Researcher: The target is a DUF493 domain-containing protein from Bacteroidota.

Target sequence: MEPSQFRDLLNENNAWPSVYMFKFICPSDASTIAEVKGLFQGEISDLVMRDSSNGNYVSITIKTRVHDAGEVITYYEKASHIKGLMAL

Starting nanobody, numbered sequentially: DVQLVESGGGLVQPGGSLRLSCAASGRSIGTLVVGWFRQAPGKEREFVVAISVLGSTDDAVSLEGRFTISRDNAKNTVYLQINSLRPEDTAVYYCASLDPRRDRYSFEPDDMGYWGQGTLVTVSS

Predicted structure:
């Protein structure tokens, strides 16, 4: 999906500012989990982590207040540099 | 509910290529996280590669460039391109998707929500 198309979808489906929910599948690795949390430092409204069935992954759900669609896109761009992490 | 049907499996020579398809019905593939898994004889089902709703991809197989996932929303289909095939790639290949309603989600087989029936890939000498 093109970034401009994603921005339009975000604006169509959200009123800003708002609490946005990010979902990640993360390797079960303490340093990677810390990197994910570090992307949101000081901005997390809610954090839920759940171990996968066999413990190889952690699902990470983060709710944070965002001021516009650009901020959401920036979080996704920063997350894309974390090895082994998939943003949903 | 979503139904997933794999196709495109068959017998290939080492070094060959194969493209598998995963056709979805009941729901738009563009709203799902879809992954490919495989199960070799005598082994457990293992994660191969997935594609997110936003189109980002992640693979568990360390053989970069050999397994490529893609999606065609107009055909409601996800593809797996397998290149440089080796005998150890012999397996039943499954597509699967996460259930977006679940709070536990991962690429472990037990955490997937929907499964296809599988398509057999055999790599012979």
């Amino acid at each position: 999906m093109e970034p401009s198309q994603f921005r339009d979808l975000l604006n169509e489906n959200n009123a800003w500012p708002s609490v946005y929910m990010f979902k990640f599948i993360c390797p079960s690795d303490a340093s990677t989990i810390a990197e994910v949390k570090g992307l949101f430092q000081g901005e997390i409204s809610d954090l839920v982590m759940r171990d996968s069935s066999n413990g190889n992954y952690v699902s990470i759900t983060i709710k944070t207040r965002v001021h516009d669609a650009g901020e959401v896109i920036t979080y996704y761009e920063k997350a894309s540099h974390i090895k082994g992490l998939m943003a949903l | 509910d979503v139904q997933l049907v794999e196709s495109g499996g068959g017998l290939v020579q080492p070094g060959g290529s194969l493209r598998l398809s995963c056709a979805a019905s009941g729901r738009s593939i563009g709203t799902l996280v879809v992954g490919w898994f495989r199960q070799a004889p005598g082994k457990e089902r293992e994660f191969v590669v997935a594609i997110s709703v936003l189109g980002s991809t992640d693979d568990a197989v360390s053989l970069e460039g050999r397994f490529t996932i893609s999606r065609d929303n107009a055909k409601n289909t996800v593809y797996l391109q397998i290149n440089s095939l080796r005998p150890e790639d012999t397996a039943v290949y499954y597509c699967a998707s996460l259930d977006p309603r679940r709070d536990r989600y991962s690429f472990e087989p037990d955490d997937m929500g929907y499964w296809g029936q599988g398509t057999l890939v055999t790599v012979s000498s």

Modeller: All structures and outcomes here are computed predictions, not measurements.

Researcher: The first variant changes the nanobody's Ser56 to Thr and Tyr105 to Thr. What do the original residues touch?

Modeller: Ser56 grazes the target's Met86 and Ala87. Tyr105, in CDR3, packs against target Lys23, Ile25, Ser59 and Leu88 and hydrogen-bonds to Thr61 and the Ile60 backbone. The variant ranks worse. Thr56 changes little, but Thr105 hardly reaches the target's strands, so the missing ring is the likelier cause.

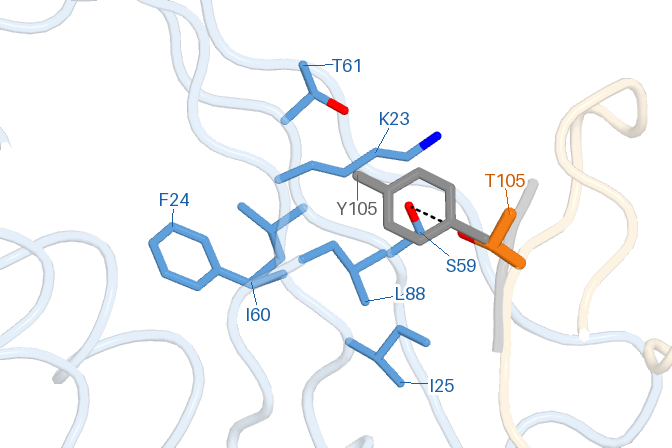
Tyr105 to Thr near target Lys23, Ile25 and Thr61, with the old side chain gray, the new one orange and target residues blue. These views use one predicted model apiece and draw its polar contacts as dashes; the description keeps to bonds found in a majority of the models.

Researcher: What about Ser52 to His, Arg104 to Ser and Tyr105 to Lys?

Modeller: The nanobody's Ser52, in CDR2, rests on target Met86, while Arg104 meets the target's Ser52 and Asp51 backbone. Computed binding drops sharply. No reliable pose emerges, so any explanation is tentative, though Lys105 might be repelled by target Lys23.

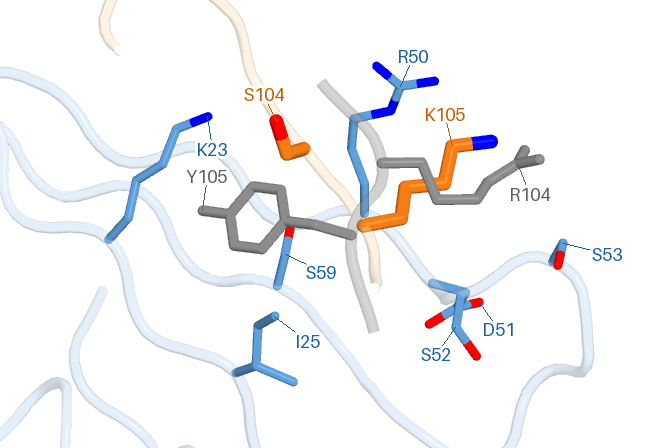
Tyr105 to Lys and Arg104 to Ser, with target Lys23, Arg50 and Asp51.

Researcher: And Tyr105 to Phe with Glu108 to Asp?

Modeller: Tyr105 lies on the strands, and Glu108 hydrogen-bonds along the target loop from Ser52 to Asn56. This pair is predicted to improve binding and becomes the baseline. Phe105 keeps the packing and adds target Phe24, while the shorter Asp108 retains several loop bonds. The ring's hydroxyl appears dispensable, though either mutation could supply the gain.

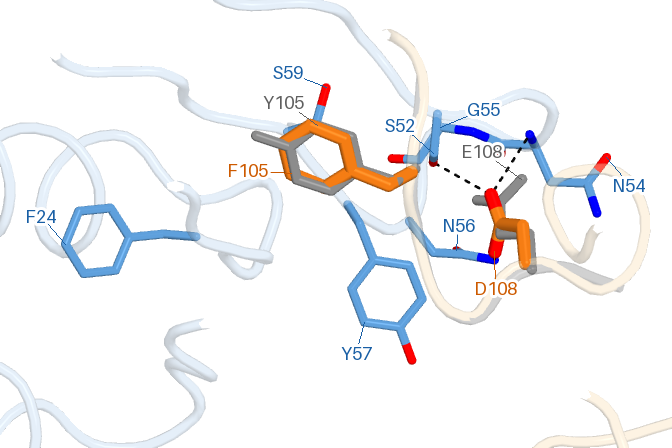
Glu108 to Asp and Tyr105 to Phe, with target Phe24, Ser52 and Asn56.

Researcher: Suppose we add Leu54 to Val, Arg104 to Phe and Asp111 to Glu.

Modeller: Leu54, in CDR2, touches the target's helical Phe6 and Tyr76. Arg104 bonds to the target's Asp51 backbone, and Asp111 to its Ser53. The result ranks worse. Phe104 packs on target Arg50 and Glu111 forms a salt bridge with it, but Val54 falls short of both aromatic rings, which may outweigh those gains.

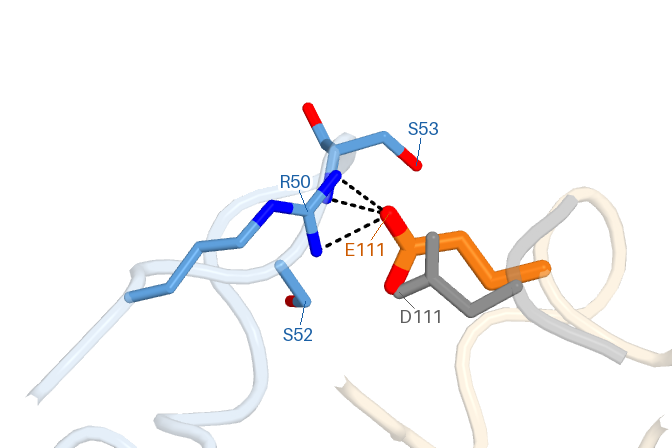
Asp111 to Glu, with target Arg50, Ser52 and Ser53.

Researcher: How about Ser52 to Pro and Asp110 to Ser?

Modeller: Our Ser52 sits against target Met86, and Asp110 brushes target Ser53 and Asn54. Together the mutations are predicted to weaken binding. The pose shifts, Pro52 meets target Leu88, and the nanobody's Ala50 and Leu98 lose their packing. Proline's rigid backbone may distort CDR2.

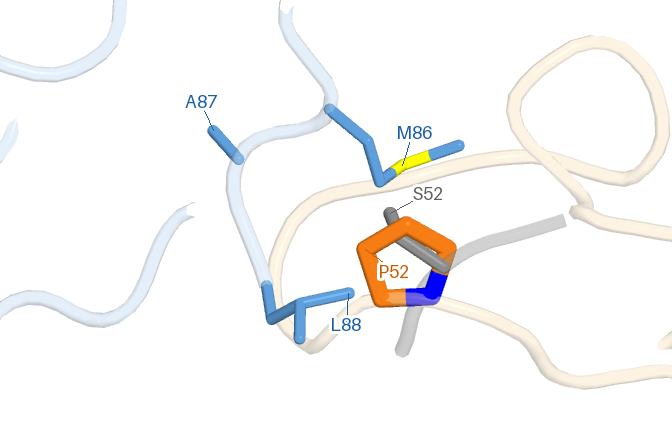
Ser52 to Pro, with target Met86, Ala87 and Leu88.

Researcher: What happens with Pro100 to Ala, Arg104 to Gln and Asp108 to Val?

Modeller: Pro100 skims target Lys23, Arg104 holds the target's Asp51 backbone, and Asp108 bonds to its Ser52 loop. The variant ranks far worse. Gln104 keeps its bond and Ala100 gains a backbone bond to target Lys23, but Val108 only packs on target Asn54. Losing hydrogen bonds to this polar loop is probably costly.

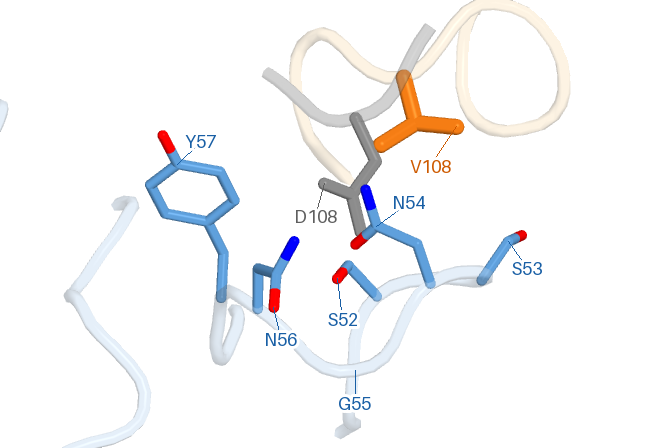
Asp108 to Val, with the target stretch from Ser52 to Tyr57.

Researcher: Take Ala50 to Gly, Leu98 to Thr and Arg104 to His.

Modeller: Ala50 contacts target Met86, Leu98 contacts target Leu88, and Arg104 has its backbone partner, target Asp51. These are predicted to be very harmful. Gly50 and Thr98 largely lose contact, and His104 settles against target Arg50. Trimming two nonpolar side chains may leave the target's hydrophobic tail poorly covered.

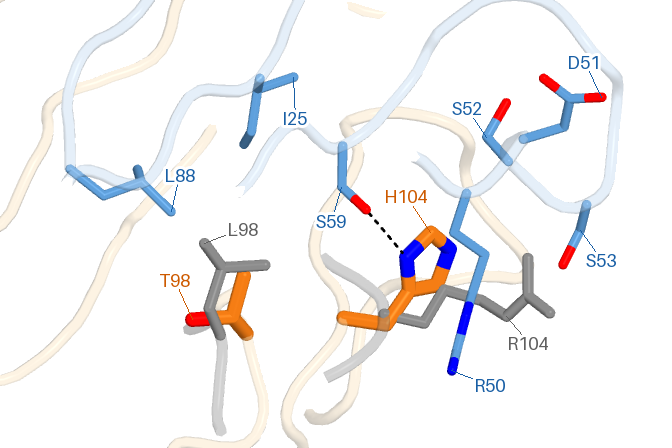
Arg104 to His and Leu98 to Thr, with target Arg50, Asp51 and Leu88.

Researcher: And Val33 to Ile, Asp58 to Phe and Asp103 to Tyr?

Modeller: Val33, in CDR1, packs on target Leu88. Asp58 lightly touches target Gly84 and Met86, and Asp103 target Arg50 and Ser59. Computed binding falls a long way. In a shifted pose, Phe58 reaches target Ile25 and Tyr57, and Tyr103 target Met21 and Val48. However, our Ser52 and Leu98 lose their packing and Arg104 nears the like-charged target Arg50. The added bulk may disturb the existing fit.

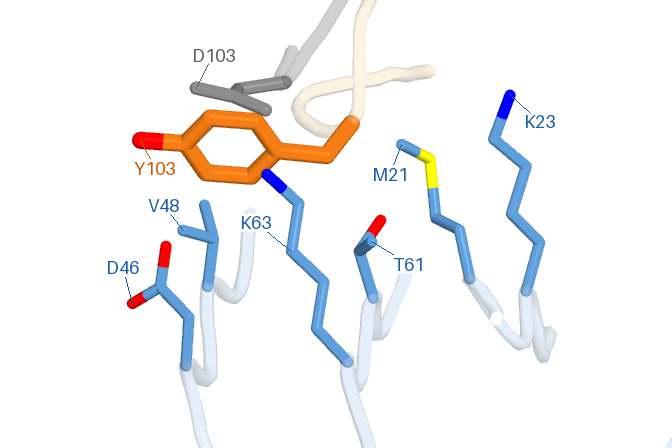
Asp103 to Tyr, with the old nanobody overlaid on the new pose, near target Met21, Val48 and Thr61.

Researcher: What of Ser56 to Gln, Phe105 to Tyr and Asp111 to Asn?

Modeller: Ser56 lies loosely by target Met86 and Ala87, Phe105 covers the strands around target Ile25, and Asp111 bonds to target Ser53. The combination is predicted to impair binding severely. The pose is too uncertain for contacts to explain why.

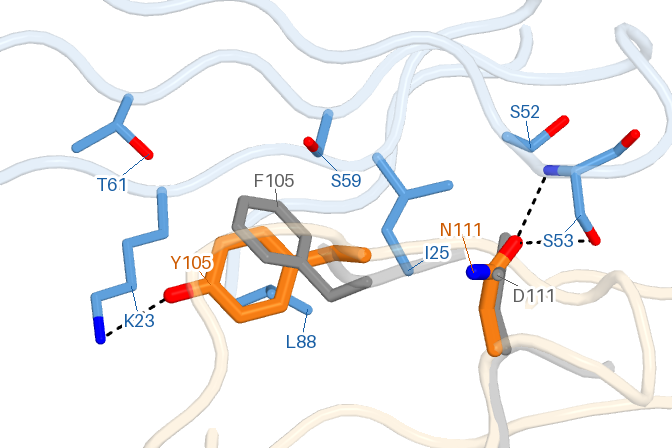
Phe105 to Tyr and Asp111 to Asn, with target Ile25, Ser53 and Thr61.

Researcher: Consider Ile29 to Val, Asp58 to Leu and Phe107 to Leu.

Modeller: Ile29 has no stable contact, Asp58 only skirts target Gly84 and Met86, and Phe107 packs on target Ile25, Tyr57 and Met86. This ranks better, and all three mutations enter the baseline. The pose shifts, with Leu58 covering target Ile25, Tyr57, Gly84 and Met86, and Leu107 keeping the first two. Framework Phe47 also reaches target Tyr57. Replacing a charge with leucine plausibly suits this greasy patch, though its effect is not isolated.

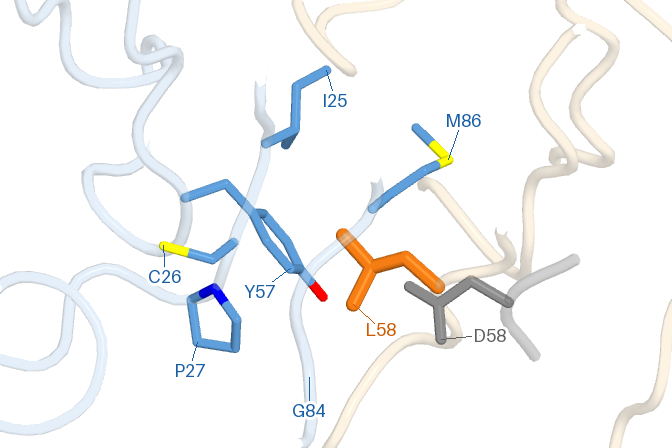
Asp58 to Leu, with target Ile25, Tyr57, Gly84 and Met86.

Researcher: How do Leu54 to Trp and Arg104 to Leu fare?

Modeller: Leu54 now touches target Phe6, Tyr76, Ala87 and Leu88, and Arg104 lies against target Arg50. They rank far worse. Leu104 makes little contact. Trp54 reaches target Met1 but loses Ala87, and our Ser56 loses its packing, so the large ring may pry CDR2 away.

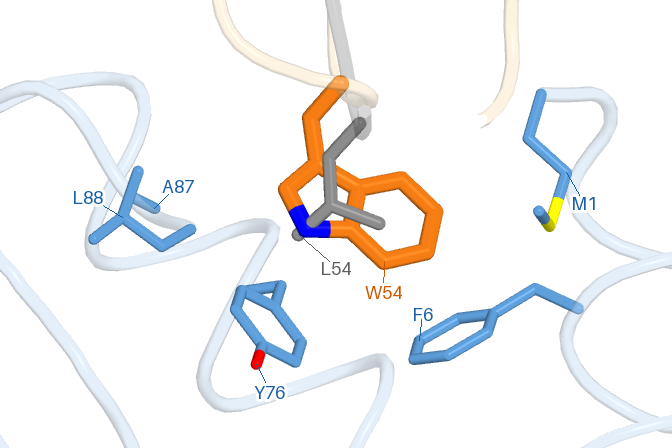
Leu54 to Trp, with target Met1, Phe6 and Tyr76.

Researcher: And Ala50 to Asn, Phe105 to Tyr and Leu107 to Pro?

Modeller: Ala50 meets target Met86, Phe105 spans target Lys23 to Leu88 across the strands, and Leu107 meets target Ile25 and Tyr57. Computed binding goes down steeply. The packing partners stay the same, and Tyr105 trades backbone bonds for one to target Thr61, so contacts explain little. Burying polar Asn50 or constraining CDR3 with proline could be responsible.

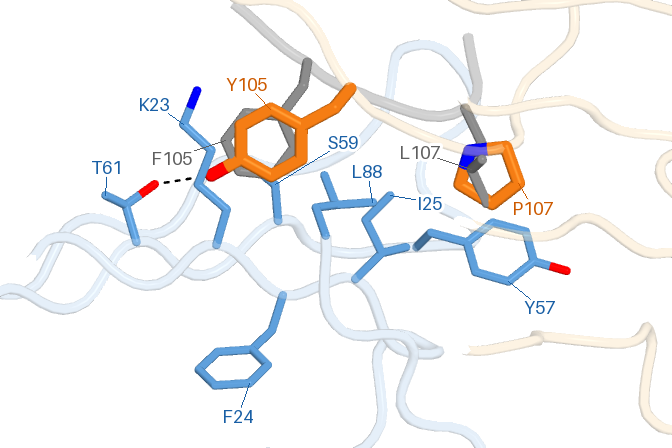
Phe105 to Tyr and Leu107 to Pro, with target Ile25, Tyr57 and Thr61.

Researcher: What about Ser28 to Thr, Val33 to Thr and Leu58 to Glu?

Modeller: Ser28 has no lasting contact, Val33 now just grazes target Leu88, and Leu58 fills the patch by target Ile25 and Tyr57. The set is predicted to be harmful. Thr33 packs on target Leu88, but Glu58 leaves that patch for target Gly84 through Met86, and our Phe47 loses target Tyr57. A carboxylate probably fits poorly there.

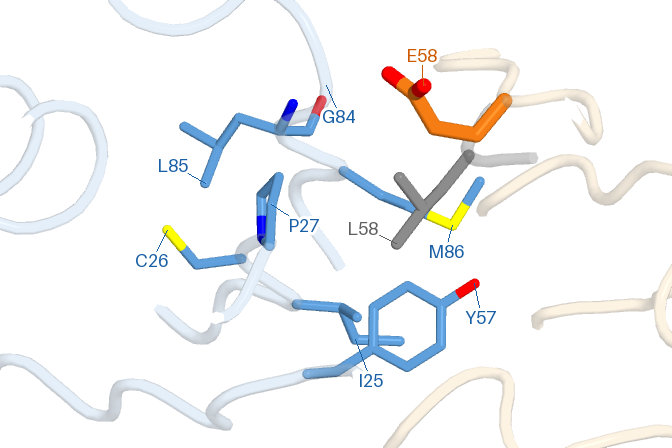
Leu58 to Glu, with target Ile25, Tyr57 and Leu85.

Researcher: Suppose it is Leu58 to Asn, Arg104 to His and Phe105 to Met.

Modeller: Leu58 covers the same patch, Arg104 abuts target Arg50, and Phe105 packs on target Lys23, Ile25, Ser59 and Leu88. The variant ranks below the baseline. The pose moves, and Asn58 and His104 bond to the backbones of target Gly84 and Asp51, respectively. Yet Asn58 loses target Ile25 and Tyr57, and Met105 keeps only Ile25 and Leu88. The new bonds seem not to repay the lost packing.

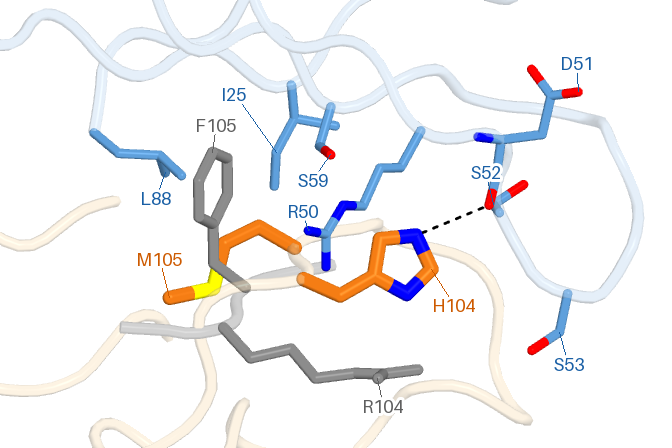
Phe105 to Met and Arg104 to His, with target Ile25, Asp51 and Leu88.

Researcher: And Gly30 to Ser, Val33 to Thr and Arg104 to Leu?

Modeller: Gly30 makes no steady contact, Val33 brushes target Leu88, and Arg104 sits beside the positive target Arg50. These are predicted to strengthen binding, giving a new baseline. The replacements hardly touch the target, but our Asp103 gains a salt bridge to target Lys23. Relief of charge repulsion may contribute. Leu104 also accompanied Trp54, which points to the tryptophan in that earlier drop.

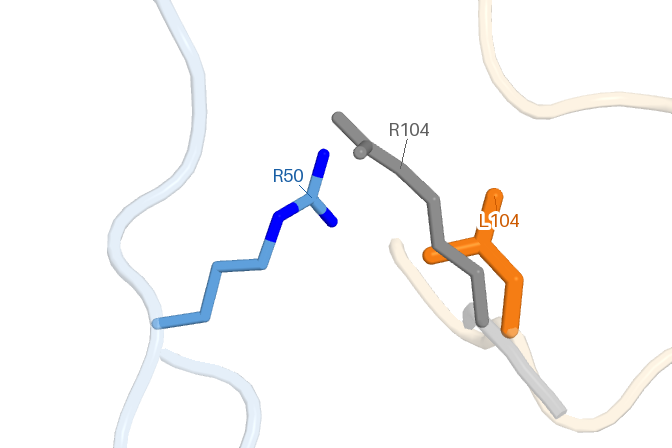
Arg104 to Leu, with target Arg50.

Researcher: What do Phe105 to Val and Asp108 to Leu do?

Modeller: Phe105 lies across the strands, and Asp108 now bonds to target Ser53. They are predicted to weaken binding greatly. Val105 only grazes target Lys23, Leu108 packs on target Ser52 without hydrogen bonds, and our Asp103 loses its salt bridge. Both CDR3 anchors appear compromised.

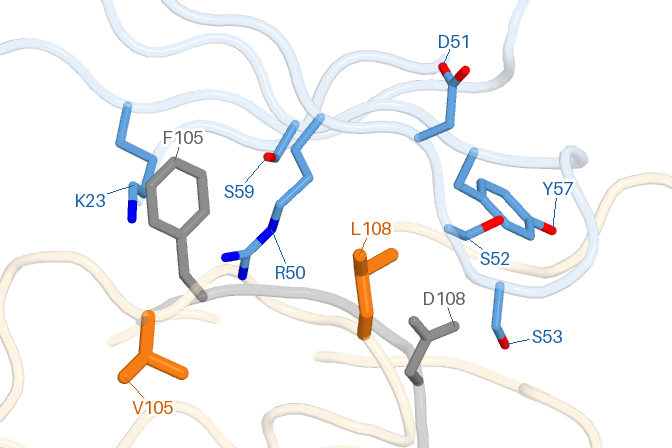
Phe105 to Val and Asp108 to Leu, with target Lys23, Ser52 and Ser53.

Researcher: How about Leu58 to Asp, Phe105 to Tyr and Asp108 to Glu?

Modeller: The current residues contact the target's Ile25 patch, strands and Ser53, respectively. Restoring these starting residues ranks worse. Tyr105 bonds to target Thr61 and Glu108 bonds widely along the loop, but Asp58 barely makes contact and the salt bridge to target Lys23 disappears. Again, extra hydrogen bonds seem unable to offset those losses.

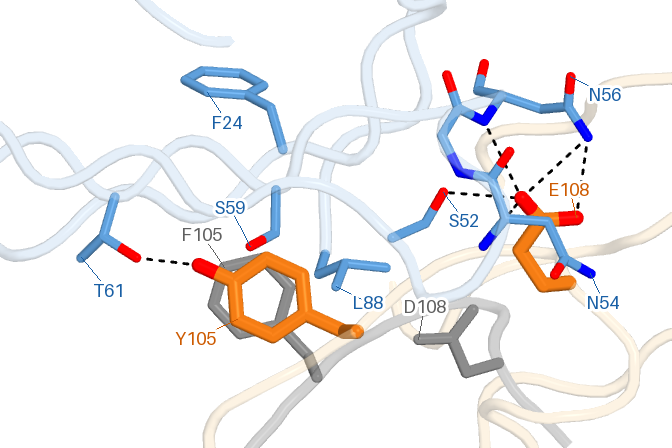
Phe105 to Tyr and Asp108 to Glu, with target Ser52, Asn56 and Thr61.

Researcher: Take Leu54 to Lys, Phe105 to Thr and Leu107 to Met.

Modeller: Leu54 nestles by target Phe6 and Tyr76, Phe105 covers the strands, and Leu107 touches target Ile25 and Tyr57. Computed binding is much lower. Lys54 bonds to the target's Leu88 backbone but loses Phe6, Thr105 retains only a backbone bond to target Ser59, and Met107 swaps target Tyr57 for Met86. Reduced hydrophobic packing is the likely cost.

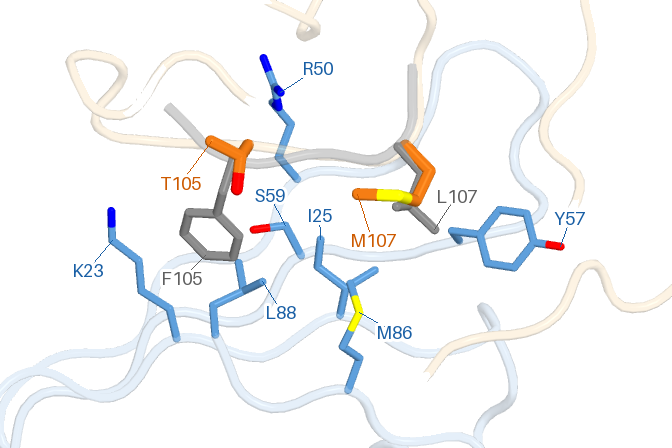
Phe105 to Thr and Leu107 to Met, with target Ile25, Tyr57 and Met86.

Researcher: And Leu54 to Gly, Ser56 to Trp and Asp108 to Phe?

Modeller: Leu54 meets the target's helices and tail, Ser56 bonds to its Ala87 backbone, and Asp108 to its Ser53. This ranks far worse. Gly54 loses contact, while Trp56 extends to target Ala79 and Ser80 and Phe108 lies along the loop, each without its former bonds. Large rings apparently cannot make up for these losses.

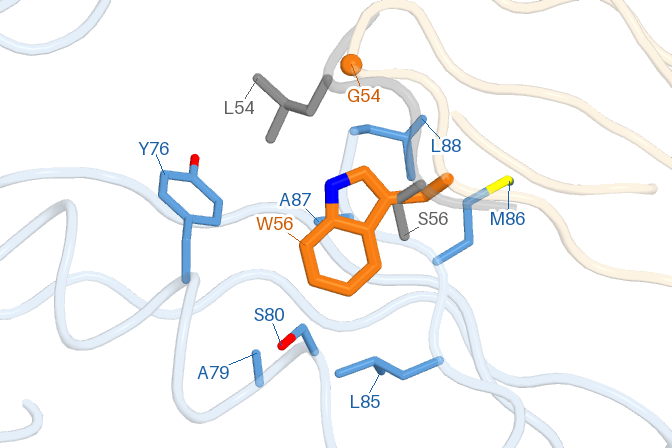
Ser56 to Trp and Leu54 to Gly, with target Tyr76, Ser80 and Ala87.

Researcher: Which design comes out best overall?

Modeller: The baseline carrying Val29, Ser30, Thr33, Leu58, Leu104, Phe105, Leu107 and Asp108 ranks far better than the start, with a confidently predicted interface.

Its sequence: DVQLVESGGGLVQPGGSLRLSCAASGRSVSTLTVGWFRQAPGKEREFVVAISVLGSTLDAVSLEGRFTISRDNAKNTVYLQINSLRPEDTAVYYCASLDPRRDLFSLDPDDMGYWGQGTLVTVSS

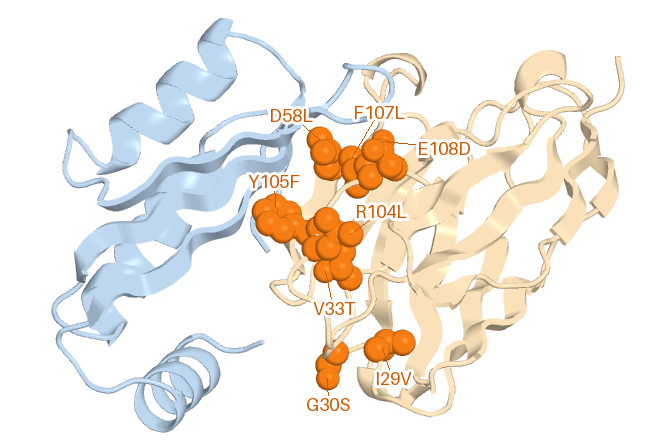
The final complex, with the target pale blue, the nanobody pale orange and changed side chains as orange spheres.

Researcher: What does this target want from a binder?

Modeller: The predictions favor a hydrophobic center with polar edges, though mutations came in groups, so individual roles are inferred. On the nanobody, they favor Phe105 over the target's strands, Leu58 and Leu107 against target Ile25 and Tyr57, and Leu54 against target Phe6 and Tyr76. Small residues at 50, 52 and 56 fit along the target's tail, with both serines bonding to its Ala87 backbone. At the edges, Asp108 bonds to target Ser53, while Asp103 and Asp111 pair with target Lys23 and Arg50.

They disfavor losing the ring at 105, polar residues at 58, resizing or charging 54, nonpolar residues at 108, proline at 52 or 107, and possibly a positive charge facing target Arg50.